# Engineering an antibody Fv against a DUF2442 protein

The target was a bacterial DUF2442 domain-containing protein.

Target sequence: MPRVVKVEPRADYCLYAKFSDGVEGEVDLSQRLFGPVFEPLREVSLFNQASIDEYGVICWPNGADLAPDALHAQLLAAVSVQR

Starting Fv, with heavy (HC) and light (LC) chains each numbered sequentially: VH: QVQLVQSGAEVKKPGASVKVSCKASGYTFTDHEINWMRQAPGQGLEWMGWIFALIDKETYADKFQGRVTFTLDTSISTAYMELSRLRSDDTAVYYCARKGEKYRSSGFEKWGQGTLVTVSS VL: DVVMTQSPLSLPVTLGQPASISCRSSQSLLDFLGRNRLHWYLQKPGQSPQLLIYLASNRAWGVPDRFSGSGSGTDFTLKISRVEAEDVGVYYCMQLFDYPITFGQGTKLEIK

Computed backbone of the complex, before any changes:
Amino acid sequence: MPRVVKVEPRADYCLYAKFSDGVEGEVDLSQRLFGPVFEPLREVSLFNQASIDEYGVICWPNGADLAPDALHAQLLAAVSVQR
Amino acid sequence: QVQLVQSGAEVKKPGASVKVSCKASGYTFTDHEINWMRQAPGQGLEWMGWIFALIDKETYADKFQGRVTFTLDTSISTAYMELSRLRSDDTAVYYCARKGEKYRSSGFEKWGQGTLVTVSS
Amino acid sequence: DVVMTQSPLSLPVTLGQPASISCRSSQSLLDFLGRNRLHWYLQKPGQSPQLLIYLASNRAWGVPDRFSGSGSGTDFTLKISRVEAEDVGVYYCMQLFDYPITFGQGTKLEIK
């Protein structure tokens, strides 16, 4: 399982993420913050509390998290396209 | 150890209000949503809404909007649910539950023991 | 509202035999990162519900490995490989994909 080693909340519901294998980038969550799990993250004070748990998973205090395999694949695909 | 301890059973008449408490221990109370559910006798579970101290927000299921109010007293790590204009079909066991494990889950991991509210004349 | 439909609603099982419970949602519960926002609970007689399976297939802490969850999108299954007496109760699926949060009707598992 890929591990996140750095996360930085950014403006407009974006996150910077870096994995232990060096894959990194920004993910835009602005269109994803709906439903009981993600809608509370529209509150910026909660969004900005993104952290990394002991398993290398981006998570928030309300129990939201970002599946690391899927996030890693998205960042890899974005790098490939931009090349 | 995470615990949620609810107030005792209540008997109410139609038209009254009830306020159920849910005292939390074993975790940082303000960091997790408290969700409220109810279960009528012999029936399934019904979600009523949540309250979240960290963002000073609450959400109510449309069915209960206007009759239910969630509040908190963070100084004693206690959540409250008040249901007004009670009807006989509000007879149910009311549960509080903590949402959000720090990783991998957004489910209701810990539940209070339940509070029976009986509405009868 | 996302409607959660369980079958069967009543499930008599002989001790030591397998059991299988189906849960179907009226819309896909798959989020944008490929996680199914579907959980399973057991409510034993006289008790509060307890989490068994989260995100369709992950056992909660302390849940025996005879419980397993599977499925994706709209069709989900809870399986018990060998039913024990302590497994008696009502099983609920629950979705957290969309508001309002909704539960299946419940499946009452009994030893026959």
């Amino acid at each position: 399982m890929p591990r996140v080693v750095k996360v930085e909340p950014r403006a407009d519901y974006c996150l910077y993420a870096k994995f232990s294998d060096g894959v990194e980038g920004e993910v835009d969550l602005s269109q994803r913050l709906f439903g009981p799990v993600f809608e509370p993250l529209r509150e910026v004070s909660l969004f900005n509390q993104a952290s990394i748990d002991e398993y290398g998973v981006i998570c928030w205090p309300n129990g939201a998290d970002l599946a690391p395999d899927a996030l890693h694949a998205q960042l890899l695909a974005a790098v490939s396209v931009q090349r | 150890q995470v615990q949620l301890v609810q107030s005792g059973a209540e008997v109410k008449k139609p038209g009254a209000s009830v306020k159920v408490s849910c005292k939390a221990s074993g975790y940082t109370f303000t960091d997790h949503e408290i969700n409220w559910m109810r279960q009528a006798p012999g029936q399934g579970l019904e979600w009523m809404g949540w309250i979240f101290a960290l963002i000073d927000k609450e959400t109510y299921a449309d069915k209960f909007q206007g009759r239910v109010t969630f509040t908190l007293d963070t100084s004693i790590s206690t959540a409250y649910m008040e249901l007004s204009r009670l009807r006989s079909d509000d007879t149910a066991v009311y549960y509080c539950a903590r949402k959000g494990e720090k990783y991998r889950s957004s489910g209701f991991e810990k539940w209070g023991q339940g509070t029976l509210v009986t509405v009868s004349s | 509202d996302v409607v959660m439909t369980q079958s069967p609603l009543s499930l008599p099982v002989t001790l030591g035999q397998p059991a299988s419970i189906s849960c179907r949602s009226s819309q896909s519960l798959l989020d944008f990162l490929g996680r199914n926002r579907l959980h399973w609970y057991l409510q034993k007689p006289g008790q509060s519900p307890q989490l068994l399976i989260y995100l369709a297939s992950n056992r909660a802490w302390g849940v025996p490995d005879r419980f397993s969850g599977s499925g994706s999108g709209t069709d989900f299954t809870l399986k018990i490989s060998r039913v024990e007496a302590e497994d008696v109760g009502v099983y609920y699926c629950m979705q957290l994909f969309d508001y309002p949060i909704t539960f299946g009707q419940g499946t009452k598992l009994e030893i026959k």

All structures and binding changes were computed predictions, and none was checked by experiment.

## 1. HC Leu54Lys/Tyr103Arg

HC Leu54Lys/Tyr103Arg was disfavored by the calculation relative to the start. The lysine hydrogen-bonded to target Gln49 but lost Pro61, while the arginine gave up tyrosine's packing against target Asp53 and Tyr55. The lost packing may have outweighed the new bond.

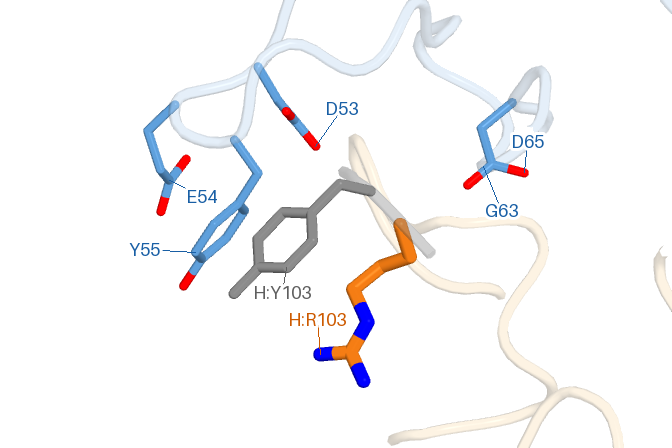
HC Tyr103Arg near target Asp53, Tyr55 and Asp65, with the old side chain gray, the new one orange and target residues blue. Each close-up shows one of several predicted models, with close polar atoms joined by dashes; the discussion ignores those that don't recur across predictions.

## 2. HC Phe52Met/LC Leu96Gly

HC Phe52Met/LC Leu96Gly was expected to reduce affinity. Methionine retained contact with target Leu46 and Asn62, and glycine, like leucine, only grazed target Pro36 and Val37. Elsewhere a salt bridge appeared and some packing disappeared, leaving no clear explanation.

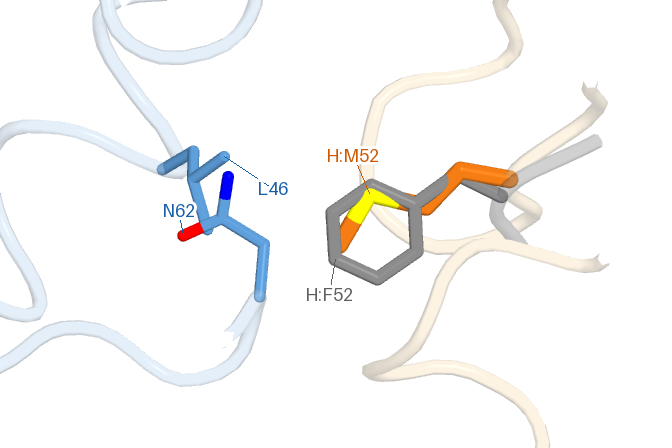
HC Phe52Met with target Leu46 and Asn62.

## 3. HC Glu33Arg/Ser106Asp

The calculation strongly disfavored HC Glu33Arg/Ser106Asp. The glutamate had lain near target Pro36, Pro40 and Asn62, and the serine against target Val37. The mutant could not be placed reliably, so a mismatch of the new charges remained conjecture.

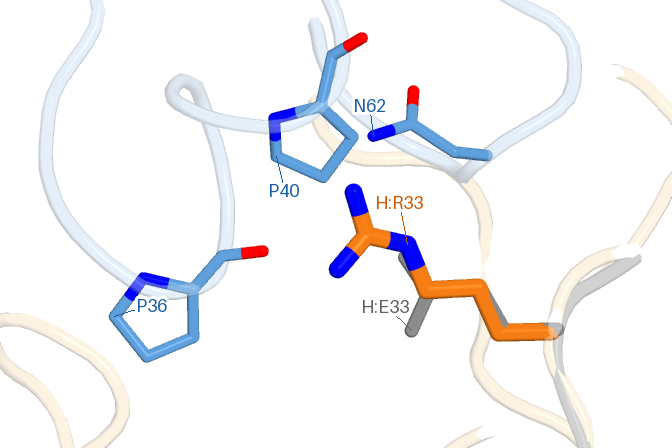
HC Glu33Arg, overlaid on the earlier design's pose, with target Pro36, Pro40 and Asn62.

## 4. LC Leu96Trp/Phe97Arg

LC Leu96Trp/Phe97Arg was expected to reduce affinity sharply. The phenylalanine had rested on target Phe34, with the leucine near Pro36 and Val37. No dependable binding geometry emerged, but added bulk and positive charge plausibly suited this nonpolar patch poorly.

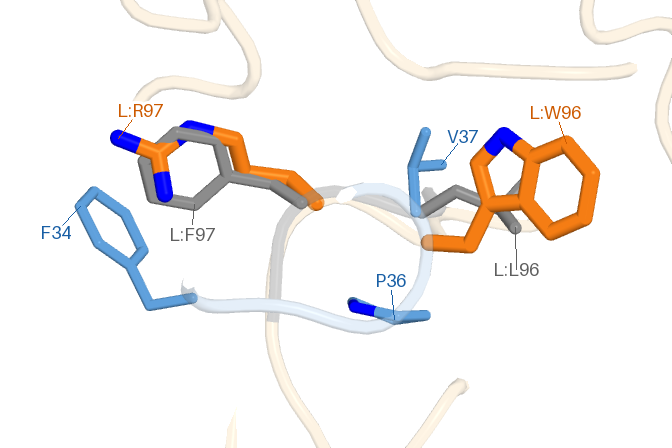
LC Leu96Trp/Phe97Arg with target Phe34, Pro36 and Val37.

## 5. HC Glu101Asp/LC Phe97Leu

HC Glu101Asp/LC Phe97Leu left predicted affinity essentially unchanged. Neither acid engaged the target appreciably, and leucine lost the ring's packing on target Phe34 without evident net cost. The start remained the best design so far.

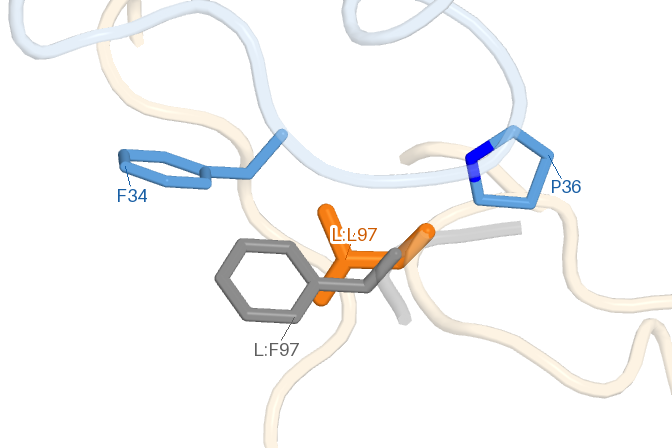
LC Phe97Leu with target Phe34 and Pro36.

## 6. HC His32Lys/Phe52Met

HC His32Lys/Phe52Met was favored by the calculation. Whereas histidine had only brushed target Pro61, the longer lysine hydrogen-bonded to its backbone and lay against Asn62. Methionine kept target Leu46 but released Asn62. Nearby, HC Asp31 gained packing on target Pro61, and HC Glu33 a hydrogen bond to target Asn62. This polar network offered a likely explanation, although neither swap was tested alone. Both were carried forward.

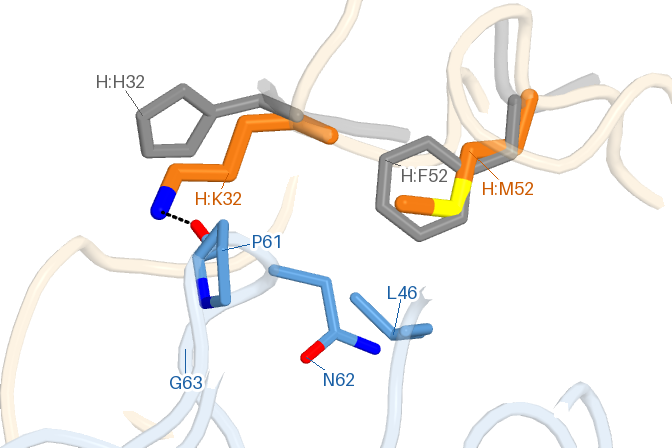
HC His32Lys/Phe52Met with target Leu46, Pro61 and Asn62.

## 7. HC Glu101Asp/LC Arg37Phe

HC Glu101Asp/LC Arg37Phe was expected to enhance affinity over mutant 6. The aspartate made no lasting contact. Phenylalanine covered target Val37 and Phe38 as arginine had, and an uncharged ring probably matched these hydrophobic residues better, though its effect was not isolated. Both swaps were kept.

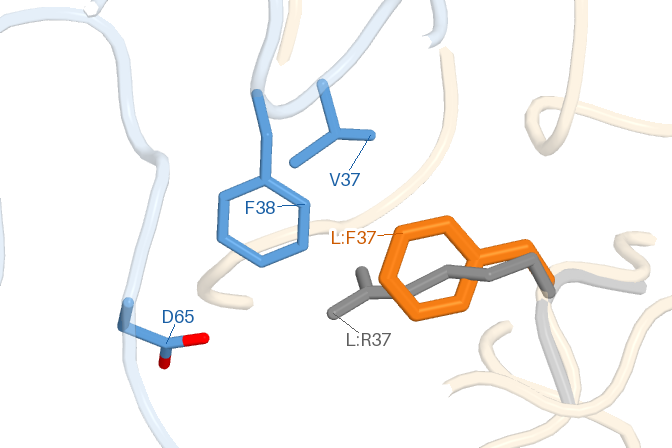
LC Arg37Phe with target Val37, Phe38 and Asp65.

## 8. HC Glu58Thr/LC Leu96Asp

The calculation favored HC Glu58Thr/LC Leu96Asp over mutant 7. HC position 58 had no stable target contact before or after. The aspartate kept leucine's packing on target Pro36 but lost Val37, so the contacts did not explain the gain. With both swaps, this became the best design so far.

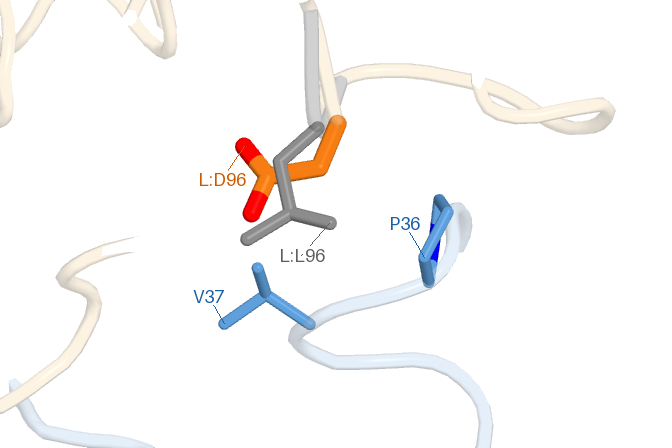
LC Leu96Asp with target Pro36 and Val37.

## 9. HC Ile55His/Lys57Asn

HC Ile55His/Lys57Asn was heavily disfavored by the calculation. Isoleucine had nestled against target Pro40, Glu43 and Leu46, and lysine had formed a salt bridge with target Glu39. The swaps removed both the aliphatic surface and the charge, a plausible cause, but the mutant's placement was uncertain.

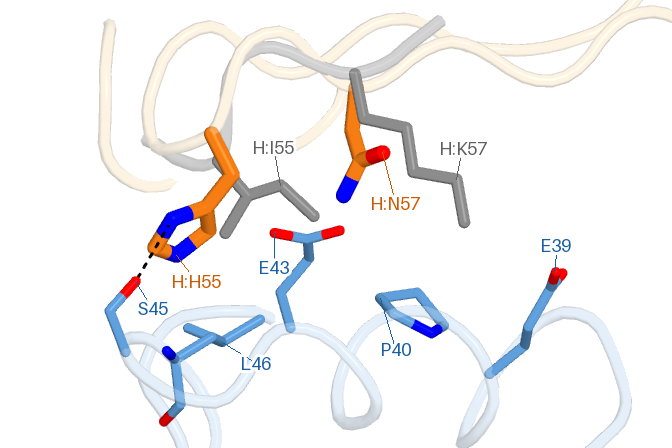
HC Ile55His/Lys57Asn with target Glu39, Pro40, Glu43 and Leu46.

## 10. HC Leu54Ile/LC Leu33Val

A large reduction in affinity was expected from HC Leu54Ile/LC Leu33Val. HC position 54 stayed peripheral, while the shorter valine retained target Ala67 and Ala70 but no longer reached Leu66. Hydrogen bonds to target Asn62 and Gln74 also vanished, suggesting that even conservative swaps could disturb the wider fit.

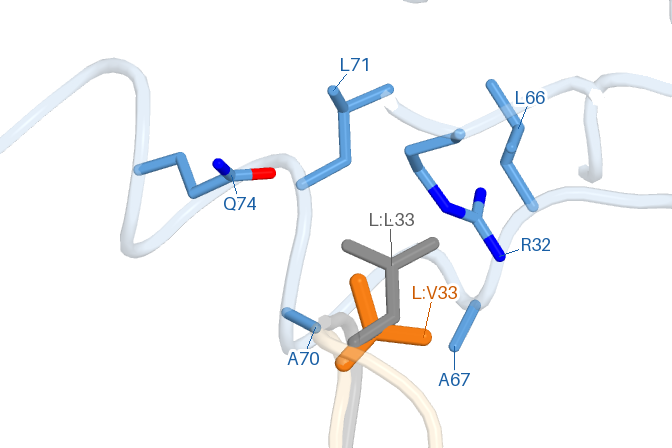
LC Leu33Val with target Leu66, Ala67 and Ala70.

## 11. HC Lys99Met/LC Phe32Glu

The calculation disfavored HC Lys99Met/LC Phe32Glu. Methionine contacted target Val37 and Gly63 but could not supply lysine's hydrogen bond to the Pro36 backbone. Glutamate gained a salt bridge with target Arg32 and lost packing on Leu29. The new contacts apparently failed to compensate.

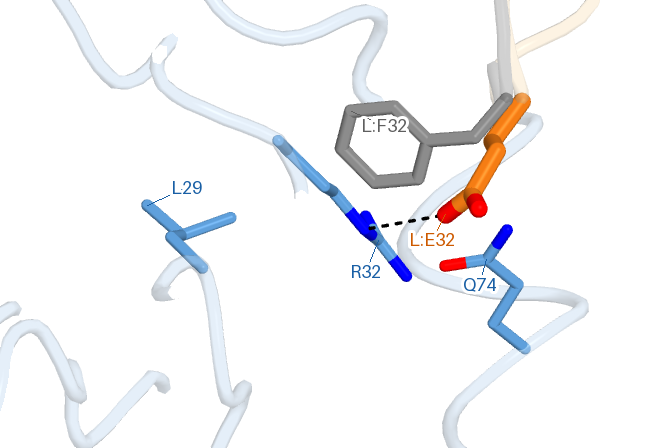
LC Phe32Glu with target Leu29, Arg32 and Gln74.

## 12. HC Gly100Met/LC Phe37Gly

HC Gly100Met/LC Phe37Gly was expected to reduce affinity. Methionine found no steady partner, and removing the ring ended its contact with target Val37 and Phe38. HC Arg104 and Ser105 also lost bonds to target Asp53 and Asp65, respectively. Any of these losses could have contributed.

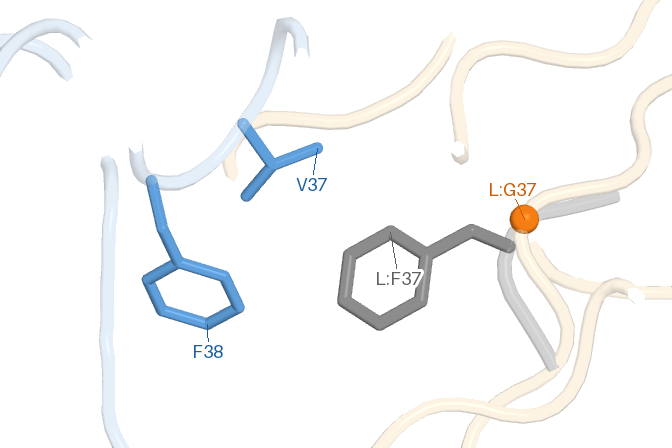
LC Phe37Gly with target Val37 and Phe38.

## 13. LC Phe32Met/Asp98Leu

LC Phe32Met/Asp98Leu was disfavored by the calculation. Leucine gained packing on target Phe34. Methionine kept target Arg32 but lost Leu29 and the hydrogen bond to Gln74. As in mutant 11, the phenylalanine seemed to provide a reach that its replacement lacked.

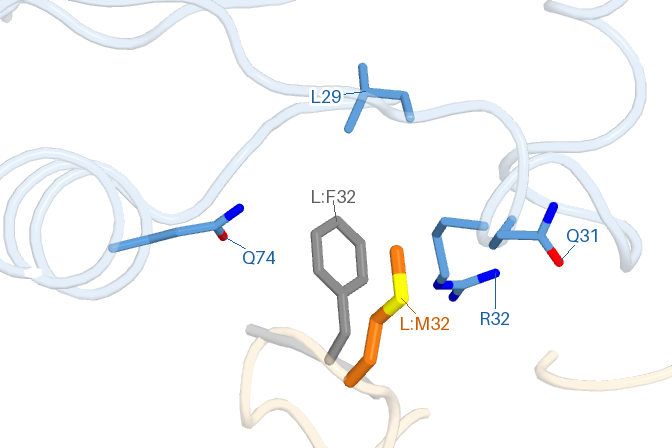
LC Phe32Met with target Leu29, Arg32 and Gln74.

## 14. LC Arg35Phe/Phe97Ile

LC Arg35Phe/Phe97Ile was expected to reduce affinity greatly. Arginine had held target Asp65 through a salt bridge and a hydrogen bond to its backbone, whereas phenylalanine kept only the Ala67 contact. Isoleucine lost target Phe34, and HC Ser105 lost its hydrogen bonds. Since mutant 5 had tolerated losing target Phe34, disruption around Asp65 seemed the likelier cause.

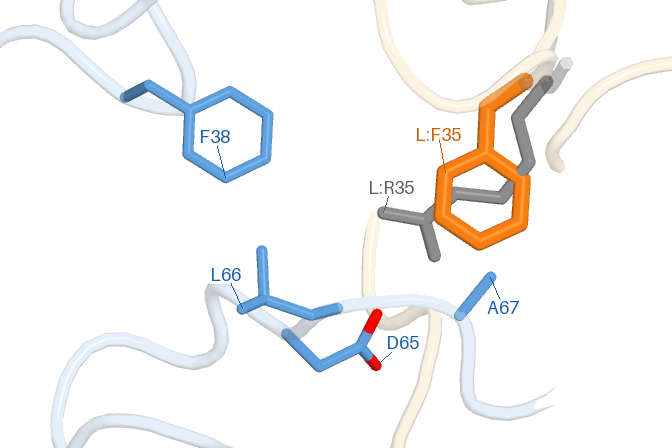
LC Arg35Phe with target Asp65 and Ala67.

## 15. HC Met52Phe/LC Phe97Leu

The calculation was indifferent to HC Met52Phe/LC Phe97Leu. The restored ring reached target Pro40 and Asn62 as well as Leu46, while leucine only skimmed target Phe34. The effects were perhaps small or offsetting, and neither swap was kept.

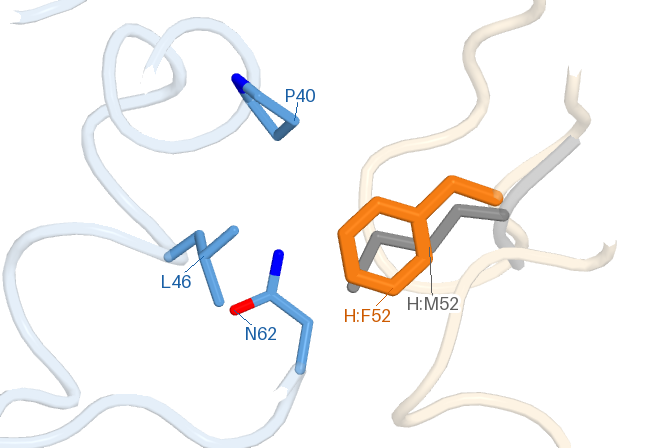
HC Met52Phe with target Pro40, Leu46 and Asn62.

## 16. HC Leu54Asn/LC Asp96Lys

HC Leu54Asn/LC Asp96Lys was strongly disfavored by the calculation. Asparagine remained marginal, and lysine added contact with target Val37. However, HC Asp31, Lys32 and Glu33 lost contacts with target Pro61 and Asn62, suggesting damage to the network gained in mutant 6.

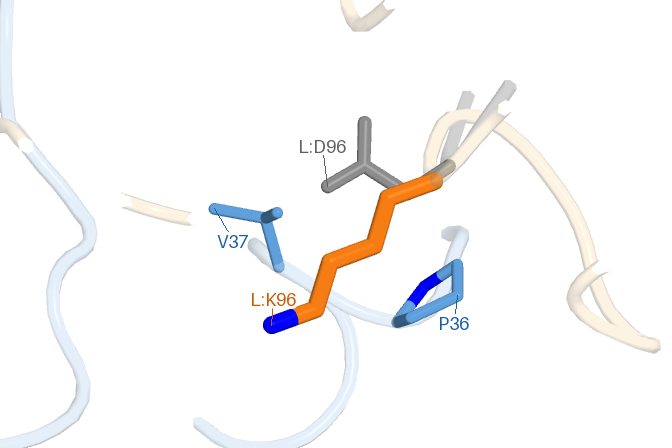
LC Asp96Lys with target Pro36 and Val37.

## 17. LC Asp96Met/Ile101Trp

A steep reduction in affinity was expected for LC Asp96Met/Ile101Trp. Both replaced residues had sat against target Pro36. Larger side chains may have crowded it, but the modelled complex was too uncertain to show this.

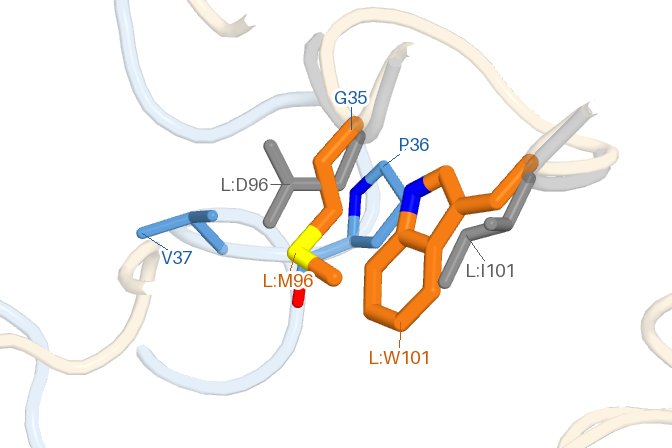
LC Asp96Met/Ile101Trp, overlaid on the earlier design's pose, with target Gly35, Pro36 and Val37.

## 18. HC Glu33Ser/LC Leu33Ile

The calculation disfavored HC Glu33Ser/LC Leu33Ile by a wide margin. Glutamate had hydrogen-bonded to target Asn62, and leucine had fitted against target Leu66, Ala67 and Ala70. Shorter reach and altered branching were possible causes, though no trustworthy pose was obtained.

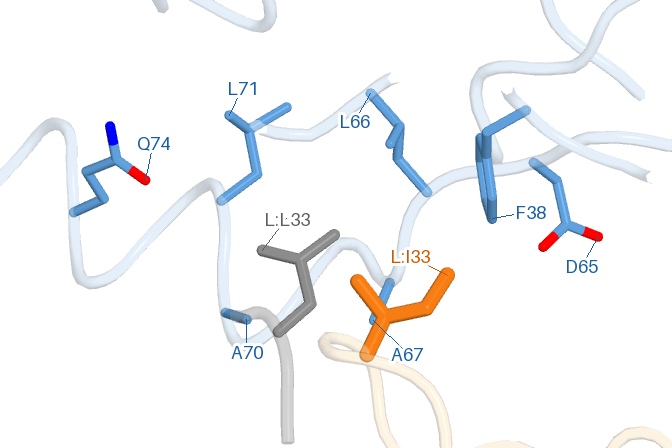
LC Leu33Ile with target Leu66, Ala67 and Ala70.

## The final design and the target's preferences

Mutant 8 was the overall best, strongly favored by the calculation over the start. It carried HC His32Lys/Phe52Met/Glu58Thr/Glu101Asp and LC Arg37Phe/Leu96Asp, and its interface was predicted with confidence.

Final sequence: VH: QVQLVQSGAEVKKPGASVKVSCKASGYTFTDKEINWMRQAPGQGLEWMGWIMALIDKTTYADKFQGRVTFTLDTSISTAYMELSRLRSDDTAVYYCARKGDKYRSSGFEKWGQGTLVTVSS VL: DVVMTQSPLSLPVTLGQPASISCRSSQSLLDFLGRNFLHWYLQKPGQSPQLLIYLASNRAWGVPDRFSGSGSGTDFTLKISRVEAEDVGVYYCMQDFDYPITFGQGTKLEIK

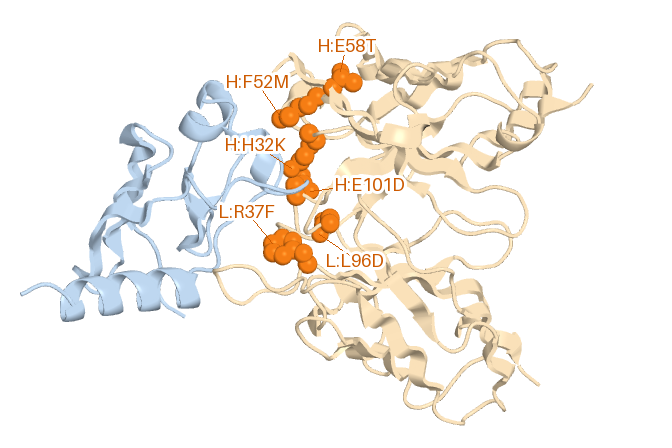
The final complex, with the target pale blue, the binder pale orange and side chains differing from the start as orange spheres.

The predictions favored polar partners for the target loop from Pro61 to Asp65: a long hydrogen-bond donor in HC Lys32, hydrogen bonds from HC Glu33 and Ser105, and a positive charge in LC Arg35. Basic HC Lys57, Lys99 and Arg104 engaged target Glu39, the Pro36 backbone and Asp53, respectively.

On nonpolar surfaces, they favored rings at LC 37 for target Val37 and Phe38 and at LC 32 for target Leu29, with LC Leu33 against target Leu66 and HC Ile55 against target Pro40 and Leu46. HC 52 appeared to accept methionine or phenylalanine, and LC 97 phenylalanine or leucine. HC Trp50 and LC Tyr99 also lined the interface but were never varied.

The predictions argued against removing the polar anchors, shortening or rebranching LC Leu33, and adding bulk or positive charge where LC Asp96 and Ile101 met target Pro36. Because every mutant combined swaps, these preferences for single positions remained inferences.